The starting design was a nanobody (VHH) of 114 residues directed against nucleoside 2-deoxyribosyltransferase. Residues are numbered sequentially along each chain, so the nanobody's numbers follow no antibody scheme.

Target: MVLREGRIHMIRVYIAGPLFSEAERQYNKYLSDFLENFGFETFLPQRDGHTFSDLLANGTTKSVATNKIFTRDINELQKADVVIFVMDGRVPDEGACVEIGYAYALGKECIGLKTDPRTLMSDADNPLILGALKYRIAKNLKELEVFLNKIKETEEGSTYTETDKLIPVAIKN

Starting nanobody: QVQLVESGGGLVQAGGSLRLSCAASGSIASAYVVGWYRQAPGKQRELVAAIFGDGSIIYADSVKGRFTLSRDNAKNTVYLQMNSLKPEDTAVYYCNVYSSSNYWGQGTQVTVSS

This is the structural model for those sequences.
Amino acid sequence: MVLREGRIHMIRVYIAGPLFSEAERQYNKYLSDFLENFGFETFLPQRDGHTFSDLLANGTTKSVATNKIFTRDINELQKADVVIFVMDGRVPDEGACVEIGYAYALGKECIGLKTDPRTLMSDADNPLILGALKYRIAKNLKELEVFLNKIKETEEGSTYTETDKLIPVAIKN
Amino acid sequence: QVQLVESGGGLVQAGGSLRLSCAASGSIASAYVVGWYRQAPGKQRELVAAIFGDGSIIYADSVKGRFTLSRDNAKNTVYLQMNSLKPEDTAVYYCNVYSSSNYWGQGTQVTVSS
């Protein structure tokens, strides 16, 4: 919870991560609970979004279901202040990669959470993922708190809080 | 391919100061994140401070206001100025450079006596 110009503002977090296995879904829920206890509002696609199984069970075609899922998730991503990319797994989740690429283009704060020490290529992470995250990758929840606290400080200390003055397109090196 | 050498560690009394240096064999300008981690005996390695390519800096809450991270690209060197040291700051301090992969120094011991 962040006070700004005499009003209470909840920082909104979009959780982008794999949700195929029970273990993945349980971790995403744990992360969502952690973030909400830390004072953030979360969008958790597996909880708050549309699912294929529900849509197909209601007679929705695959193409319409795909569009509904995409549209709902993208709309919520546009509302988010922060995107957290759960990077764990043998490969990064392809849907989450699309989401962080889109969030980067919108100028959203993107933070990776990678507790899995494995890398895809010669001990290196994918360059496009690194770039989209601006190299902001937490190795555990304690590090994630450090990133999140910096975001809270920026919101509290900025007179420019109602405009998106963050780098809107790309980071320059 | 980047080799990192830390220096500046040592024994200091509580309330004292130390300045750690990390010299890189390759250009730090190719690094997108440069910083310091520490590991106390029996503890996991934890982030202390990091500076990103855009110049922004993050600090662990436990060191904020006492430690200052700075970078001298001309000398390929990163500095951690540690003031108002406490016994709980006792740890091995590791320099870290991250580009497409992580590079670590071998560590420098900091011991703060009460």

The nanobody sat across a target helix and the loops beside it. Its Tyr32 and Val33 (CDR1) rested against the target's Tyr135, and its Tyr98 (CDR3) against Leu130 and Tyr135. In CDR2, Phe52 lay on the target's Tyr135, Arg136 and Phe147, while Asp54 made a salt bridge and Ser56 a hydrogen bond to Arg136. Nearby, Ile58 covered the helix at Val146, Phe147 and Lys150.

The framework also met this helix. The nanobody's Leu47 touched Glu143 and Val146, its Asp61 hydrogen-bonded to Asn149, and its Glu46 and Lys64 formed salt bridges with Lys142 and Glu153, respectively.

All the structures here are predictions, and every change in binding comes from a computational model's scoring of those interfaces, with nothing measured.

## Variant 1: Ser101 to Arg

Mutating the nanobody's Ser101 to Arg in CDR3 was predicted to be neutral, so the starting design remained the current lead. Serine had only grazed the target's Asp123, and arginine did the same, forming no salt bridge despite its opposite charge.

Elsewhere, the nanobody's Ala31 came against Tyr135 as Tyr32 left it, Tyr37 gained a hydrogen bond to the target's Glu143, and Ser100 reached the target's Ala124. These rearrangements brought no net advantage.

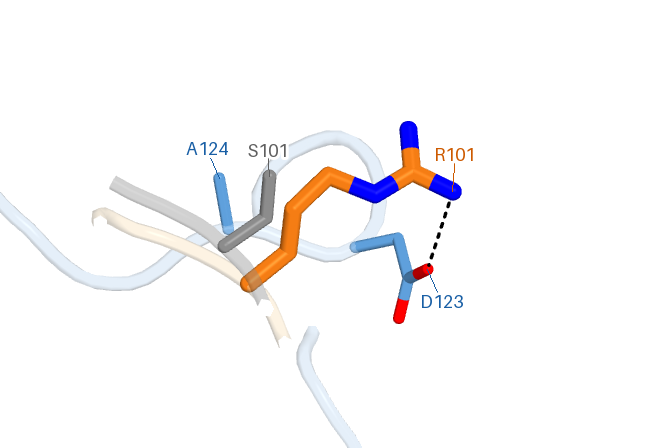
Ser101 to Arg near the target's Asp123 and Ala124, with the old side chain in gray, the new one in orange and target residues in blue. Dashes in these pictures mark polar contacts in a single prediction; the discussion ignores those that don't recur across predictions.

## Variant 2: Tyr32 to His

Predicted affinity rose when Tyr32 in CDR1 became His, and this variant became the current lead. Tyrosine had simply leaned on the target's Tyr135, whereas histidine kept that contact and added a hydrogen bond to the same residue. The smaller imidazole ring can both stack and donate or accept a hydrogen bond, which plausibly suited a neighbor that is aromatic and polar at once.

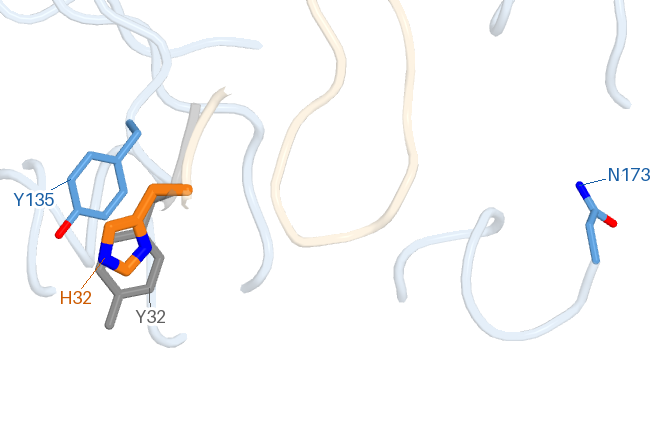
Tyr32 to His, shown with the target's Tyr135 and Asn173.

## Variant 3: Tyr59 to Leu

Replacing Tyr59 in CDR2 with Leu made no appreciable difference by the score, and the mutation was not kept. Both residues merely brushed the target's Val146. With so little contact, the aromatic ring and hydroxyl apparently offered the interface nothing that leucine lacked.

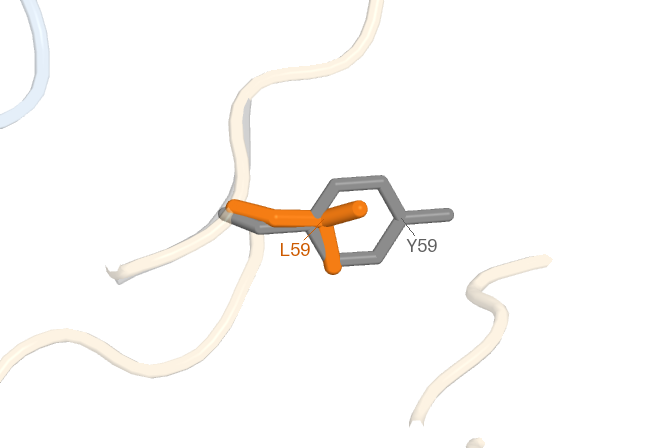
Tyr59 to Leu, with no target residue close enough to be drawn.

## Variant 4: Ala29 to Ser

The mutation of Ala29 to Ser in CDR1 was computed to be unfavorable and was dropped. Neither residue made a lasting contact with the target, so the contacts did not explain the result. An effect of the added hydroxyl on the loop's shape is possible, but only a guess.

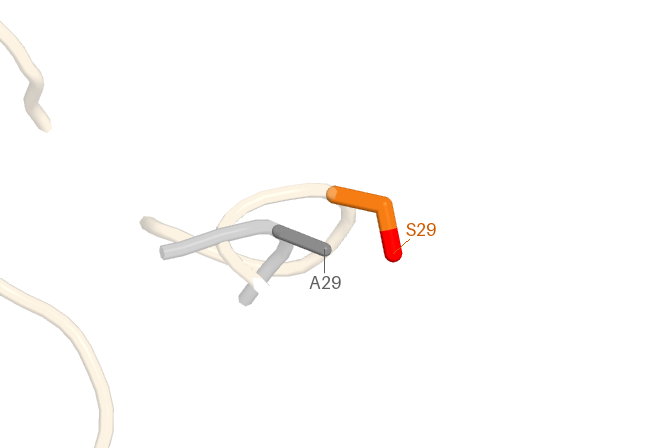
Ala29 to Ser, with no target residue near enough to appear.

## Variant 5: Phe52 to Leu

Changing Phe52 in CDR2 to Leu gave a large predicted loss, leaving the current lead in place. In that lead, the phenyl ring lay against the target's Arg136 and Phe147. The variant adopted a different pose, in which leucine touched the target's Asn67 instead.

A flat aromatic ring can pair with both an arginine's guanidinium group and another ring. Leucine is hydrophobic too, but smaller and branched, so it probably could not fill the same role.

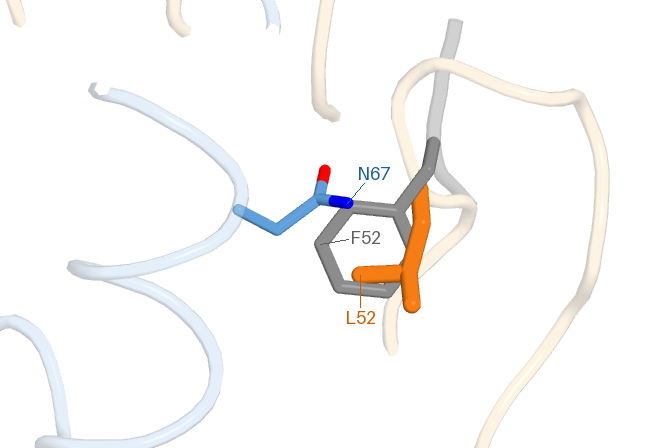
Phe52 to Leu beside the target's Asn67, with the old binder laid onto the new pose.

## Variant 6: Asp54 to Glu

With Asp54 in CDR2 mutated to Glu, predicted affinity fell sharply, and the variant was set aside. Aspartate had formed a salt bridge with the target's Arg136, but with glutamate the nanobody could not be placed reliably on the target. The charge was unchanged, which suggests that the extra methylene misplaced the carboxylate or disturbed the CDR2 turn.

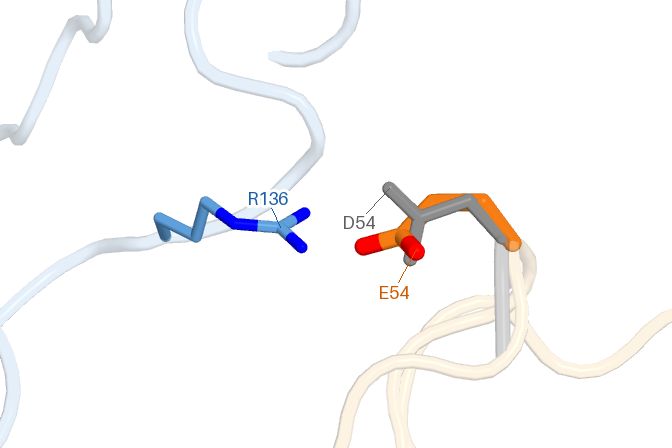
Asp54 to Glu near the target's Arg136, with the variant laid onto the earlier design's pose.

## Variant 7: Ile57 to Thr and Ser99 to Gly

Together, Ile57 to Thr in CDR2 and Ser99 to Gly in CDR3 were predicted to be beneficial. Both joined His32 in the current lead.

Position 57 hydrogen-bonded to the target's Lys150 through its backbone before and after, and position 99 had no persistent target contact as either residue. The contacts therefore offered no explanation. Threonine keeps the branched shape of isoleucine while being more polar, and glycine allows a loop more backbone conformations, but neither mutation was tested alone and neither can take the credit.

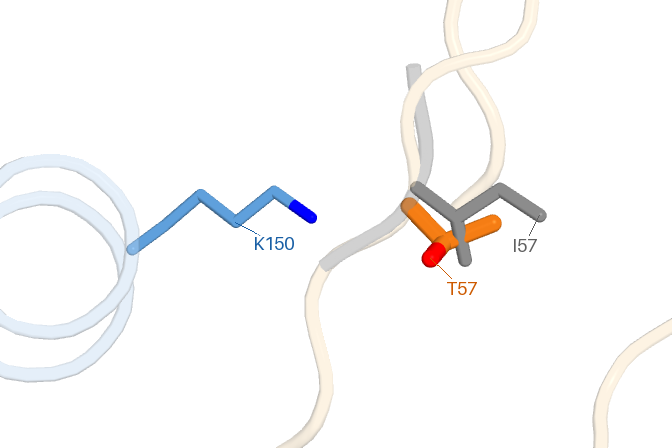
Ile57 to Thr, shown with the target's Lys150.

## Variant 8: Ile58 to Leu

Swapping Ile58 in CDR2 for Leu was neutral by the score, so isoleucine stayed. Either side chain nestled against the target's Val146, Phe147 and Lys150. This stretch of helix, including the aliphatic stem of the lysine, seemed to accept a hydrophobic residue of that size wherever its branch fell.

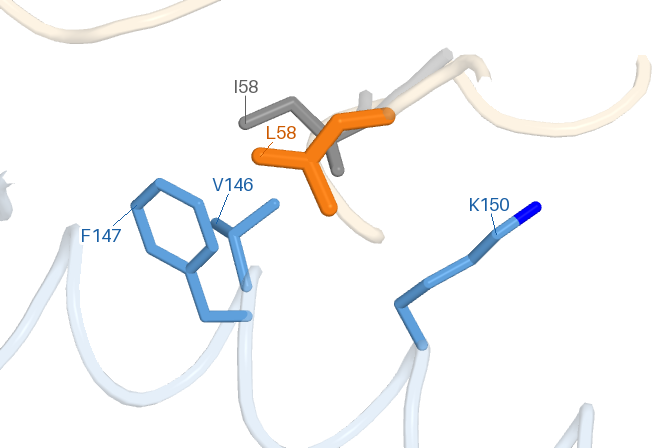
Ile58 to Leu against the target's Val146, Phe147 and Lys150.

## Variant 9: Asp54 to Asn

Mutating Asp54 to Asn was computed to be strongly unfavorable, and the current lead was unchanged. Where aspartate had paired with the target's Arg136, the asparagine variant yielded no trustworthy pose. Asparagine has nearly the same size and shape but no charge. Taken with the glutamate result, this suggested that the position needed both a negative charge and a short reach.

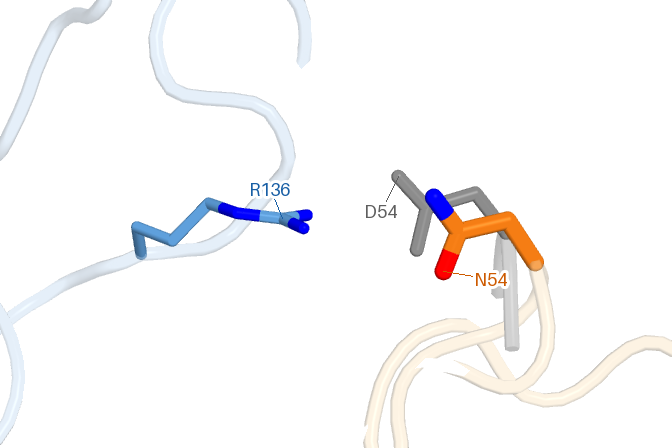
Asp54 to Asn by the target's Arg136, with the variant superimposed on the earlier design's pose.

## Variant 10: Phe52 to Gln

The variant carrying Phe52 to Gln was far inferior by the score and was not carried forward. The ring's contacts with the target's Arg136 and Phe147 gave way to a complex too uncertain to interpret. Glutamine is flexible and polar, and like leucine it lacks an aromatic face, the likeliest common reason that both fared so poorly.

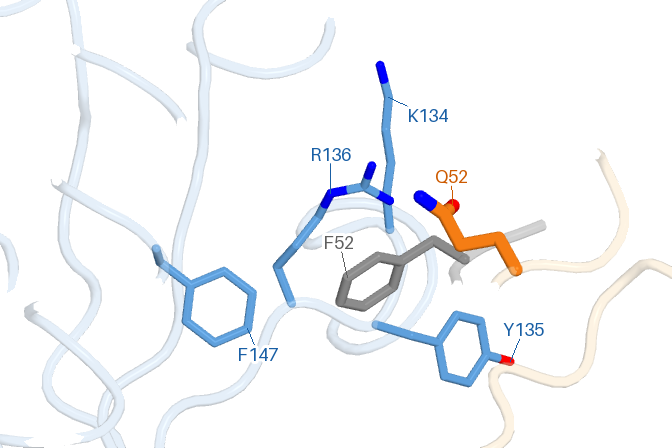
Phe52 to Gln among the target's Lys134, Tyr135, Arg136 and Phe147, with the variant laid onto the earlier design's pose.

## Variant 11: Asn102 to Val

Predicted affinity held about level when Asn102 in CDR3 became Val, and the current lead kept its asparagine. That residue had been only marginally in touch with the target's Asp123, and valine made no consistent contact. As at position 101, the side chain appeared to matter little at this edge of the interface.

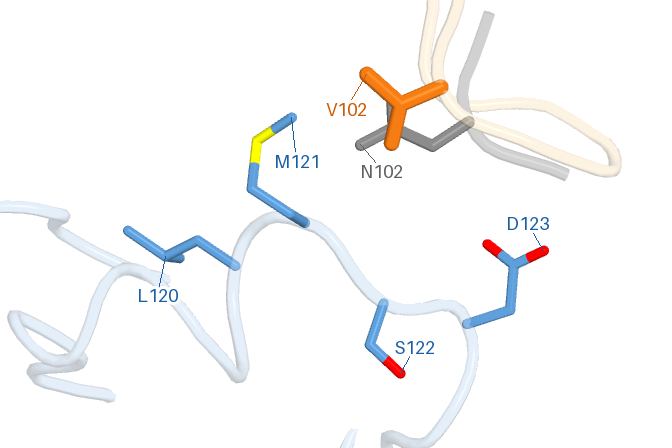
Asn102 to Val near the target's Leu120, Met121, Ser122 and Asp123.

## Variant 12: Tyr98 to Asp

Turning Tyr98 in CDR3 into Asp was predicted to be severely deleterious, and the mutation was discarded. Tyrosine had rested on the target's Tyr135. In the variant the pose shifted, and aspartate hydrogen-bonded to the target's His50, lay against His50 and Lys68, and formed a salt bridge with Arg72.

Meanwhile, the nanobody's His32 lost its hydrogen bond to Tyr135, and its Tyr37 lost one to the target's Lys139. A small charged group was probably a poor substitute for a broad ring, and its new polar partners did not compensate.

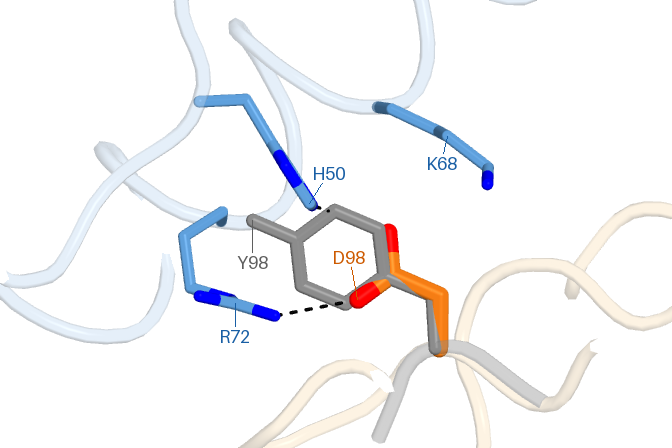
Tyr98 to Asp with the target's His50, Lys68 and Arg72, the old binder being laid onto the new pose.

## Variant 13: Asp54 to Ala

A steep predicted loss followed the mutation of Asp54 to Ala, so aspartate stayed. A methyl group cannot form the salt bridge with the target's Arg136, and no dependable pose emerged. This fitted the view that a precisely placed carboxylate helped hold CDR2 on the target.

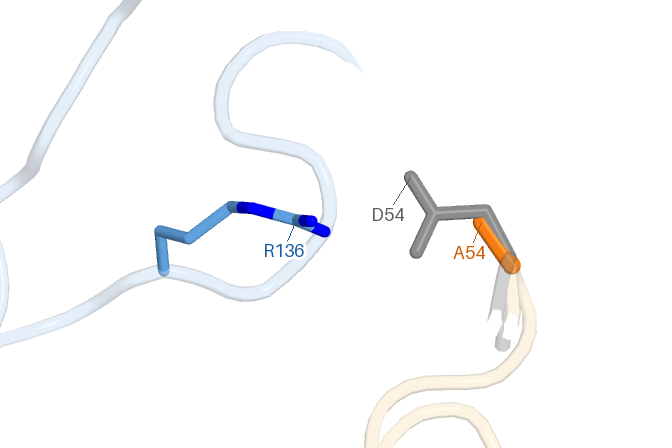
Asp54 to Ala near the target's Arg136, with the variant overlaid on the earlier design's pose.

## Variant 14: Val33 to Ala

Mutating Val33 in CDR1 to Ala produced a predicted gain, and the variant became the current lead. Alanine still touched the target's Tyr135, as valine had, but the pose shifted. The nanobody's Tyr37 now lay against the target's Glu143 and hydrogen-bonded to it, and Tyr98 reached the target's Ile137. The hydrogen bond from the nanobody's Asp61 to Asn149 was lost.

Removing valine's branches may have let the nanobody settle around Tyr135 in a way that better engaged its own tyrosines.

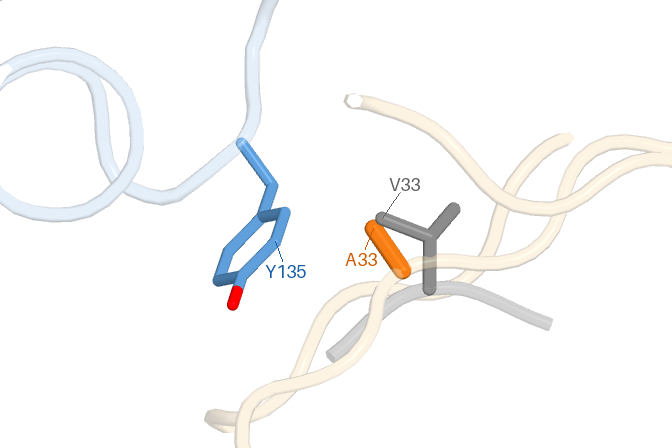
Val33 to Ala beside the target's Tyr135.

## Variant 15: Asp54 to Trp and Tyr98 to Ala

The combination of Asp54 to Trp and Tyr98 to Ala was computed to be highly unfavorable, and neither mutation was kept. In the current lead, Asp54 paired with the target's Arg136, while Tyr98 lay against Tyr135, Ile137 and Phe147 and hydrogen-bonded to Glu143. The variant had no credible pose.

It gave up a charge and gained bulk at one position while losing a ring at the other. Earlier results made both changes suspect, but their shares of the loss could not be separated.

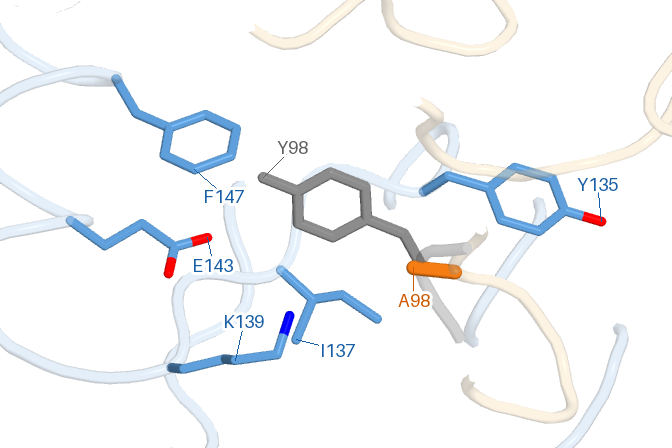
Tyr98 to Ala among the target's Tyr135, Ile137, Lys139, Glu143 and Phe147, with the variant laid onto the earlier design's pose.

## The resulting design

The best design overall was variant 14, carrying Tyr32 to His, Val33 to Ala, Ile57 to Thr and Ser99 to Gly. It was far superior to the start by the score, and its interface was predicted with confidence.

Final nanobody: QVQLVESGGGLVQAGGSLRLSCAASGSIASAHAVGWYRQAPGKQRELVAAIFGDGSTIYADSVKGRFTLSRDNAKNTVYLQMNSLKPEDTAVYYCNVYGSSNYWGQGTQVTVSS

In this model, the nanobody's Gly99 and Ser101 made backbone-to-backbone hydrogen bonds with the target's Asp125 and Asp123, respectively. Its Tyr37 hydrogen-bonded to Lys139 and Glu143, and Trp104 rested on Lys139. His32 still touched Tyr135, although the hydrogen bond seen earlier was absent.

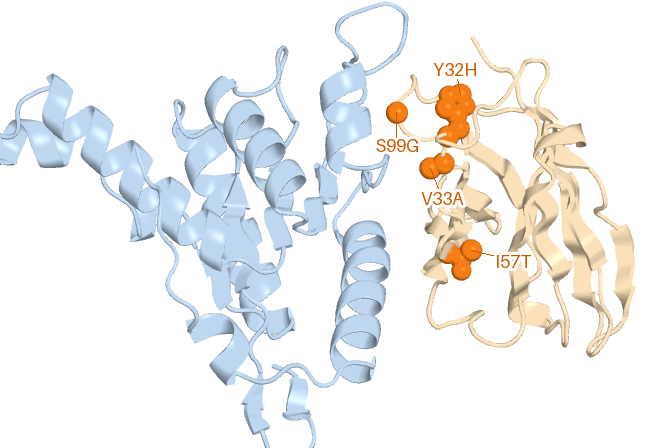
The whole final complex, with the target in pale blue, the binder in pale orange and the side chains that differ from the start as orange spheres.

## What the predictions favor

The predictions favored a binder centered on the target's Tyr135, Arg136 and Phe147. Three nanobody positions appeared to carry the interface: an aromatic ring at 52 against Arg136 and Phe147, aspartate at 54 paired with Arg136, and tyrosine at 98 spanning Tyr135, Ile137, Phe147 and Glu143.

Beside Tyr135, smaller residues were preferred, namely histidine at 32 and alanine at 33. Against the helix, position 58 accepted isoleucine or leucine, and Thr57 and Gly99 were favored as a pair. The framework salt bridges to Lys142 and Glu153 persisted but were never tested, and the mutations tried at 59, 101 and 102 made little difference.

The changes to avoid, by these predictions, were removing the ring at 52 or 98, altering the length or charge of Asp54 and, less severely, putting serine at 29.